# Editing a minibinder against a Bacillota cupin

The target is a cupin type-2 domain-containing protein from Bacillota, possibly a single domain of it: MAGELKREGKYLAKLGDGNQFPSEYGIYTEQTAEIIPTDYFLVGSSFCSPGKAHAAHAHDDCDEIILFQGGEGIFTVGDERYEIREGDMYFAPKGVAHSAENTSVVPLRMTVVKVKERYTKK

The starting binder is a 94-residue miniprotein: MKVYVKVLQENFDEELQKELLEVVEEFKKLNETLKDATLKVYELPKEKGKVKVFVESNPKGSYSSESYEESADDLEEFLKERGFDVEVHAVDFF

In silico complex, binder last:
Amino acid sequence: MAGELKREGKYLAKLGDGNQFPSEYGIYTEQTAEIIPTDYFLVGSSFCSPGKAHAAHAHDDCDEIILFQGGEGIFTVGDERYEIREGDMYFAPKGVAHSAENTSVVPLRMTVVKVKERYTKK
Amino acid sequence: MKVYVKVLQENFDEELQKELLEVVEEFKKLNETLKDATLKVYELPKEKGKVKVFVESNPKGSYSSESYEESADDLEEFLKERGFDVEVHAVDFF
Repeated sequence: MAGELKREGKYLAKLGDGNQFPSEYGIYTEQTAEIIPTDYFLVGSSFCSPGKAHAAHAHDDCDEIILFQGGEGIFTVGDERYEIREGDMYFAPKGVAHSAENTSVVPLRMTVVKVKERYTKK
Repeated sequence: MKVYVKVLQENFDEELQKELLEVVEEFKKLNETLKDATLKVYELPKEKGKVKVFVESNPKGSYSSESYEESADDLEEFLKERGFDVEVHAVDFF
């Protein structure tokens, strides 16, 4: 029996749900830590303000996928630089430095998926 | 990677905020991971009446989330021992 359409429930994390963490570049929302608990990955979203950037860094302990959902900018990973387009997907391997710069006048919006722990051990 | 202090106590006035920031500066002197972090104060609209004190480290190059998670736990204990009602979060975003 398919029920009525829902906008609340344990399978939904809406934009803005979860813990918000402001910074000089904008706002990050950590959606899976409290809303969708999982042992395998963290999912969050980022709004980067015009002219701002996620500064270059690397994660020692996770792989990361960045999905751009709006805006324009420059994504840098390793020694390579890419012009961001809506719908692009980038892979930032464990240990590889990456950054994202908003070169436009609208928010640069992205979803970030990090795999922090794997089920299988060495 | 950043460490965020979320203040849970009510009636958190400017004097208590000043005291909290001074205690966080003391902790930074004792903590290798956060010693060079800058402190920034934000209020989030969804958490009216609460003050978040943010401790941000801007290390160049690669870093480990474990050191930030440990530092967040230590800072939470440090603040609670001194009478503050807080949660401290280590956040590894982007």

The site on the target includes the stretch from Asn19 to Tyr28, which mixes hydrophobic and polar side chains, and a loop bearing His57, His59, Asp60 and Asp61. Strand residues such as His54, His98, Met110, Val112 and Lys114 also belong to it. All structures here are models, so every effect on binding is a prediction rather than a measurement.

Each design is made from, and compared with, the best so far, called the working design. Initially that is the starting binder, which the calculation cannot place reliably on the target.

## Phe54His

Binder Phe54, on strand 3, becomes a smaller, more polar histidine. With the complex unsettled, the phenylalanine has no assignable partners.

The design ranks lower and is set aside. Its position on the target is also uncertain, so contacts cannot explain the difference.

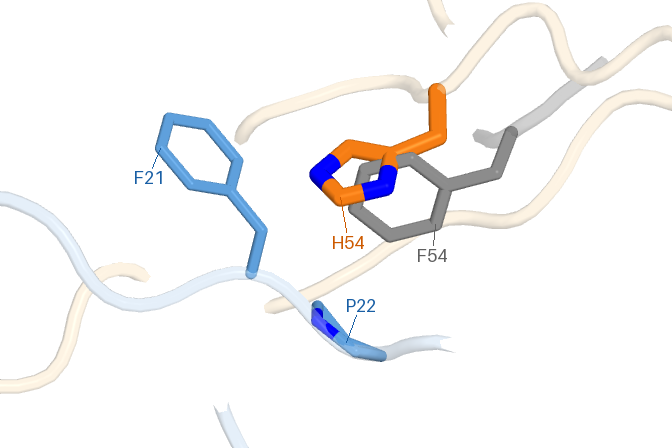
Phe54His near target Phe21 and Pro22, with the old side chain gray, the new one orange and target residues blue. Here and below, any dashes link polar atoms that lie close in one sampled model; the text goes by what most predictions agree on, which may be fewer bonds.

## Asp92Asn and Phe93Pro

Near the binder's C-terminus, loop residue Asp92 loses its charge and Phe93 becomes proline. Neither has dependable contacts beforehand.

The pair is predicted to bind far better and becomes the working design. Asn92 lies against target His59 and hydrogen-bonds to it, while its backbone bonds to target Lys114. Pro93 rests on target Tyr28. Removing a negative charge may ease the approach to the target's acidic loop, and proline may stiffen the tail, but neither edit can be credited alone.

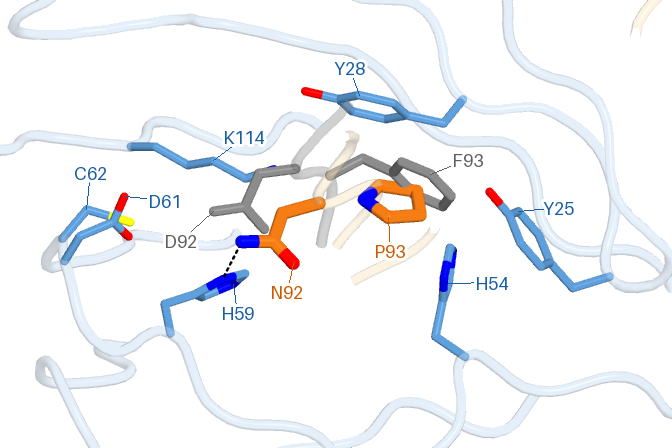
Asp92Asn and Phe93Pro, with target residues including Tyr28, His59 and Lys114.

## Glu56Asp

Binder Glu56, on strand 3, hydrogen-bonds to target Ser23. Aspartate keeps the charge on a side chain one methylene shorter.

The calculation strongly disfavors this, and Glu56 stays. Asp56 loses the bond and only grazes target Glu24; a new bond from binder Ser65 to target Asp61 does not compensate. The carboxylate probably needs glutamate's reach to meet the serine.

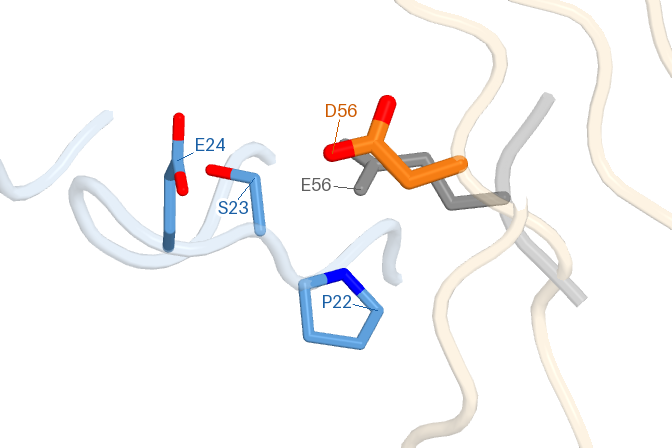
Glu56Asp beside target Pro22, Ser23 and Glu24.

## Ser65Tyr and Pro93Trp

Two small binder residues become large aromatics. Ser65, on helix 2, hydrogen-bonds to target Asp60 through both side chain and backbone, and Pro93 contacts target Tyr28.

This design scores far below the working design and is dropped. The model no longer settles on a trustworthy complex. Either ring could be too bulky for its place, and the loss cannot be divided between them.

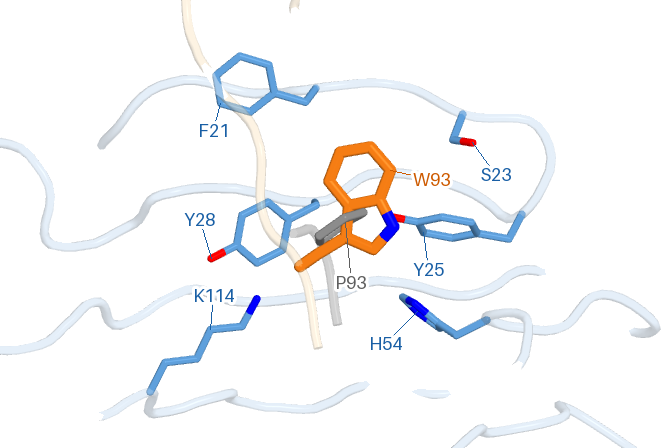
Pro93Trp, with target residues including Tyr25, Tyr28 and Lys114.

## Phe94Pro

The binder's terminal residue, Phe94, reaches among target His54, His57, Ile66, Phe75, His98, Ser99, Ala100 and Met110. Its backbone hydrogen-bonds to target His57 and His59.

Proline here is predicted to be helpful and is carried forward. Pro94 nestles against target Tyr28, His54, Met110 and Val112, with backbone bonds to His57 and His98. Elsewhere, binder Ser65 gains a bond to target Asp61, while binder Lys40 loses its salt bridge to target Glu24 and binder Phe54 leaves target Phe21. A compact, rigid end may seat more easily than a deeply inserted aromatic ring, although the contacts alone do not make the gain obvious.

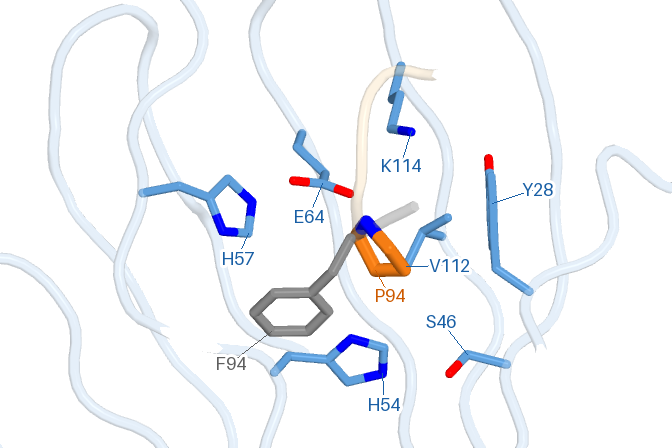
Phe94Pro, with target residues including Tyr28, His54, His57 and Val112.

## Lys52Gln

Binder Lys52, on strand 3, has no persistent partner on the target. Glutamine removes its charge while staying polar.

The edit ranks higher and joins the working design. Gln52 has no persistent partner either, so the contacts leave this gain unexplained.

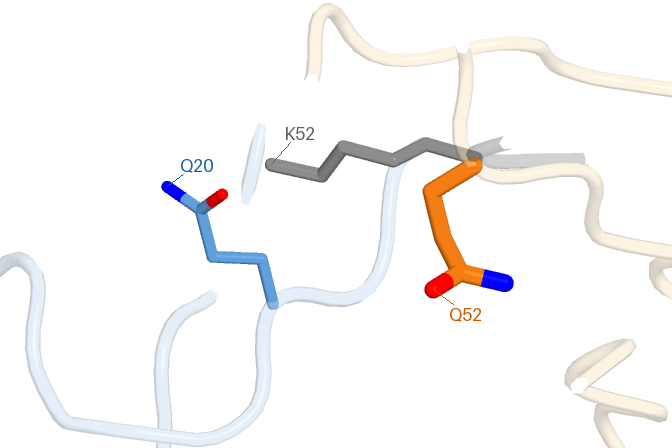
Lys52Gln near target Gln20.

## Leu44Gln

Binder Leu44, on strand 2, sits against target Gln20, Pro22 and Ile27. Glutamine is similar in size but ends in a polar amide.

Predicted binding is far worse, so leucine stays. Gln44 merely brushes target Gln20. Binder Tyr4 also loses its packing against target Pro22, and binder Glu56 its bond to Ser23, though binder Lys46 gains a bond to the backbone of target Gly16. Leucine seems to anchor a hydrophobic patch that holds neighboring contacts in register.

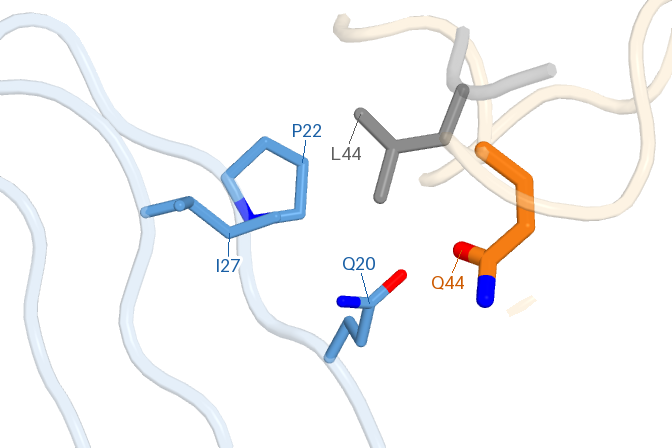
Leu44Gln facing target Gln20, Pro22 and Ile27.

## Lys2Ser, Tyr42Phe and Ser57Ile

These edits span three binder strands. Lys2 hydrogen-bonds to target Ser23. Tyr42 lies over target Pro22 and Ser23 and bonds to the backbone of Glu24. Ser57 makes no lasting target contact.

The combination is favored by the calculation, and all three are kept. Ser2 and Ile57 make no lasting contact with the target, while Phe42 covers target Pro22, Ser23 and Glu24. The hydrogen bonds from Lys2 and Tyr42 thus appear dispensable in this combination. Closer ring packing or isoleucine's preference for strands might help, but no design separates the edits.

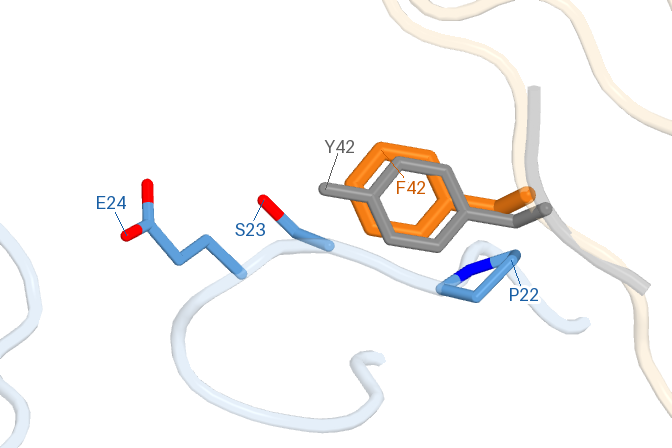
Tyr42Phe against target Pro22, Ser23 and Glu24.

## Tyr4Lys and Leu44Ile

Binder Tyr4, on strand 1, contacts target Phe21 and Pro22 and hydrogen-bonds to the Pro22 backbone. Binder Leu44 meets target Gln20, Pro22 and Ile27.

Together the edits are predicted to be harmful, and neither is retained. Lys4 keeps the Phe21 contact and the hydrogen bond but no longer packs against Pro22. Ile44, branched closer to the backbone, keeps Gln20 and Pro22 but misses Ile27. Each gives up nonpolar contact, so either or both could be responsible.

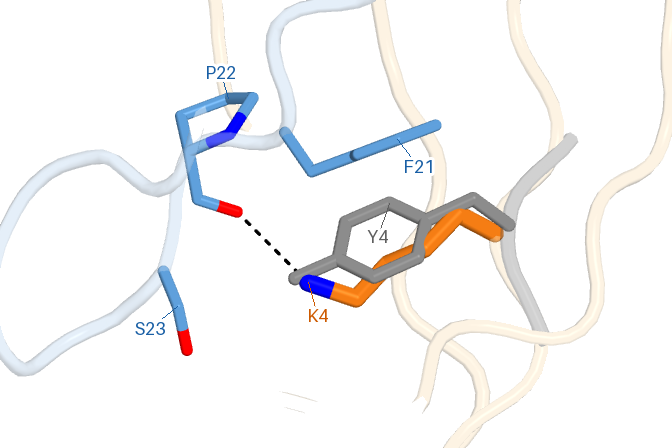
Tyr4Lys beside target Phe21, Pro22 and Ser23.

## Val91Gln

Binder Val91, on strand 4, touches the rings of target Phe21 and Tyr28. Glutamine is longer and more polar.

The design ranks lower, leaving valine in place. Gln91 keeps only Phe21, and binder Pro94 loses target Val112 while regaining a backbone bond to His98. A short hydrophobic side chain probably suits these rings better and helps position the tail.

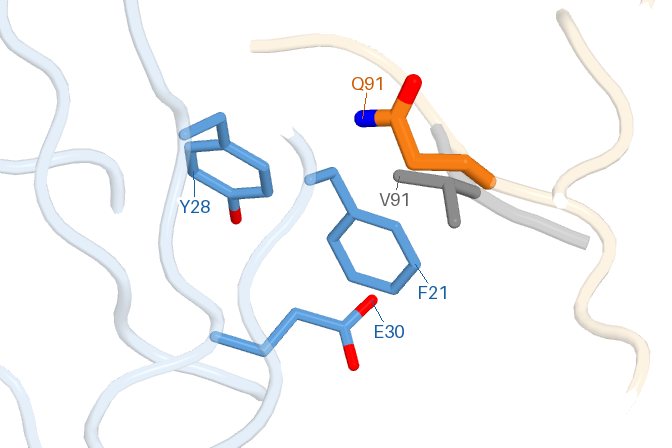
Val91Gln near target Phe21, Tyr28 and Glu30.

## Phe42Val and Pro93Val

Both binder positions become valine. Phe42 spans target Pro22, Ser23 and Glu24. In the current model, Pro93 leans on target His57, and its backbone hydrogen-bonds to His59 and Lys114.

The calculation disfavors the pair, and it is discarded. Val42 reaches only target Pro22, while Val93 touches target Tyr28 and lacks the backbone bonds. Reduced coverage at 42 and an altered tail conformation are both plausible causes.

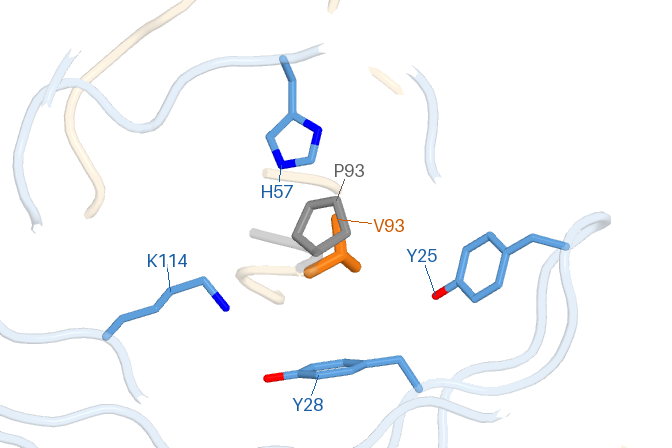
Pro93Val among target Tyr25, Tyr28, His57 and Lys114.

## Tyr4Ile

Binder Tyr4 changes alone this time, from a residue that contacts target Phe21 and Pro22 and bonds to the Pro22 backbone.

Isoleucine scores below tyrosine and is not kept. It retains Phe21 but loses both interactions with Pro22. Hydrophobicity alone seems insufficient: of the side chains tried here, only tyrosine supplies both the packing against Pro22 and the hydrogen bond.

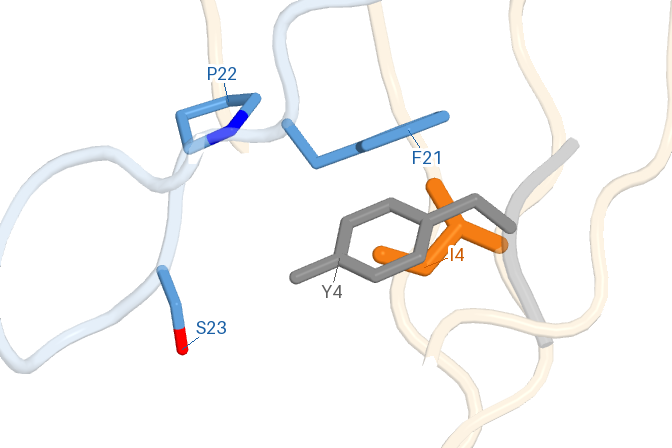
Tyr4Ile beside target Phe21, Pro22 and Ser23.

## Ser65Ala

Binder Ser65 now hydrogen-bonds to target Asp60 and Asp61, with a further backbone bond to Asp60. Alanine removes its hydroxyl.

The edit is predicted to be harmless but offers no gain, so serine remains. Ala65 keeps the backbone bond and rests against target Asp61. The hydroxyl's bonds probably add little over those it could make with water.

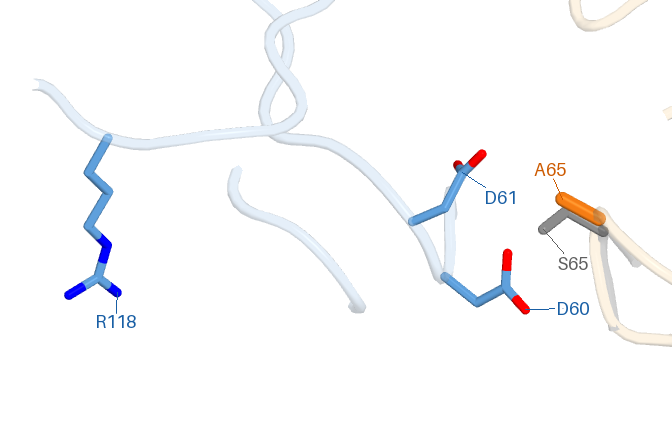
Ser65Ala near target Asp60, Asp61 and Arg118.

## Glu69Leu

Binder Glu69, on helix 2, lies close to the like-charged target Asp61. Leucine removes that charge.

The ranking is essentially unchanged, and Glu69 stays. Leu69 finds no regular partner on the target. Any repulsion from the glutamate is apparently weak, perhaps screened by solvent.

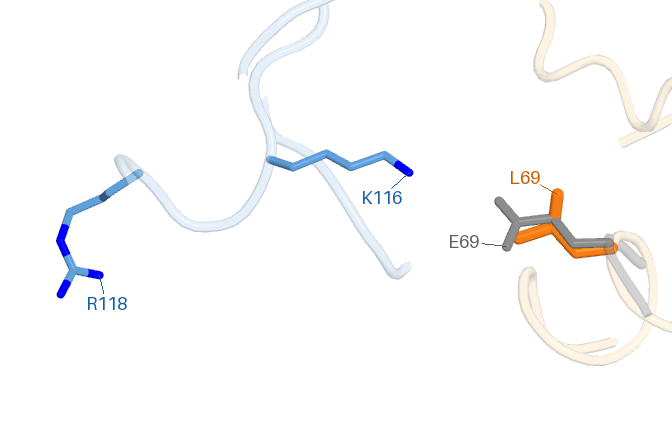
Glu69Leu near target Lys116 and Arg118.

## Glu69Lys

The same binder glutamate, still beside target Asp61, now has its charge reversed.

This design ranks about level with the working design and is not adopted. Lys69 forms a salt bridge with target Asp61 but also approaches the positive target Lys116. Those effects might cancel, though the leucine result suggests that charge here simply matters little.

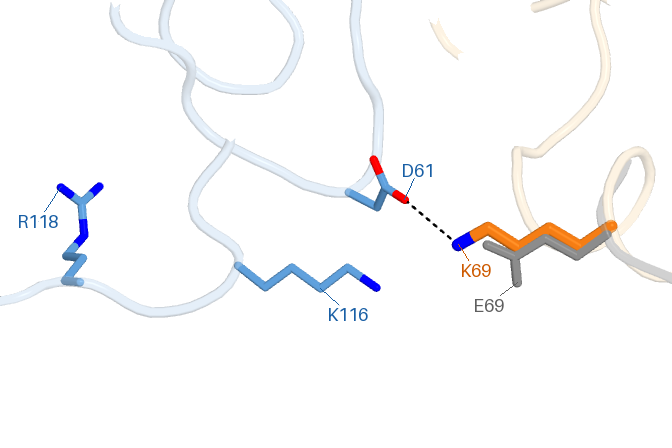
Glu69Lys with target Asp61, Lys116 and Arg118.

## Ser64Ala

Binder Ser64, in a loop, makes only glancing contact with target Asp60. Alanine takes away the hydroxyl.

The calculation is indifferent, and serine is retained. Ala64 skims the same aspartate, suggesting that this position contributes little.

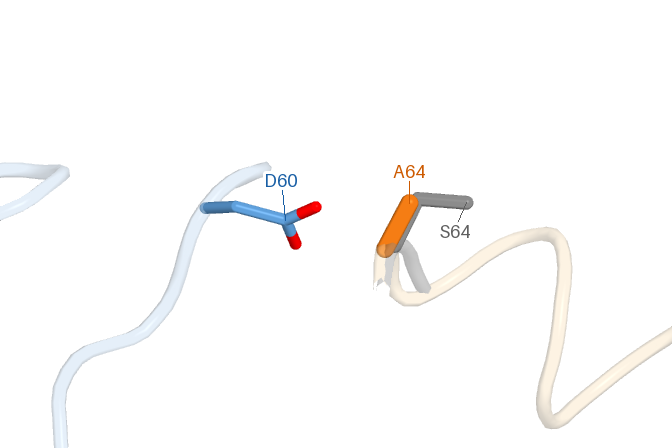
Ser64Ala beside target Asp60.

## The resulting binder

The best design overall is the one made by Lys2Ser, Tyr42Phe and Ser57Ile, which also inherits Lys52Gln, Asp92Asn, Phe93Pro and Phe94Pro: MSVYVKVLQENFDEELQKELLEVVEEFKKLNETLKDATLKVFELPKEKGKVQVFVEINPKGSYSSESYEESADDLEEFLKERGFDVEVHAVNPP

It is predicted to bind far better than the start, with a confidently modeled interface. The binder's sheet covers target Gln20 to Glu24, with binder Phe54 against Gln20 and Pro22, His89 against Phe21, and Lys40 again salt-bridged to Glu24. The binder's tail reaches the target's histidines.

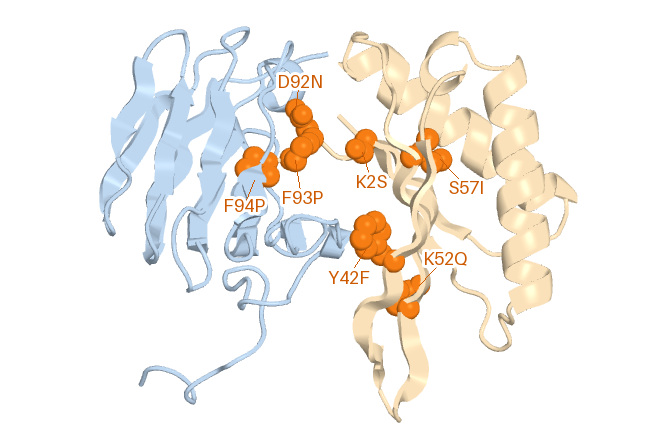
The final complex, with the target pale blue, the binder pale orange and side chains that differ from the start as orange spheres.

## What this target wants

The predictions favor well-fitted hydrophobic side chains around target Phe21, Pro22, Ile27 and Tyr28. On the binder, that means leucine at 44, valine at 91, tyrosine at 4 and, less certainly, phenylalanine at 42 and 54. Position 56 appears to need glutamate's length to reach target Ser23. At the C-terminus, the calculation prefers Asn92, Pro93 and Pro94, a neutral, compact run of side chains whose backbone bonds to target His57, His59 and Lys114. Glutamine at 52 is also favored, for reasons the contacts do not reveal.

The edits to avoid, by these predictions, are glutamine at binder 44 or 91, shortening Glu56, replacing Tyr4 with isoleucine, and placing large aromatics at 65 and 93 together. Binder positions 64, 65 and 69, facing target Asp60 and Asp61, tolerate the single edits tried, but even a new salt bridge there brings no predicted gain.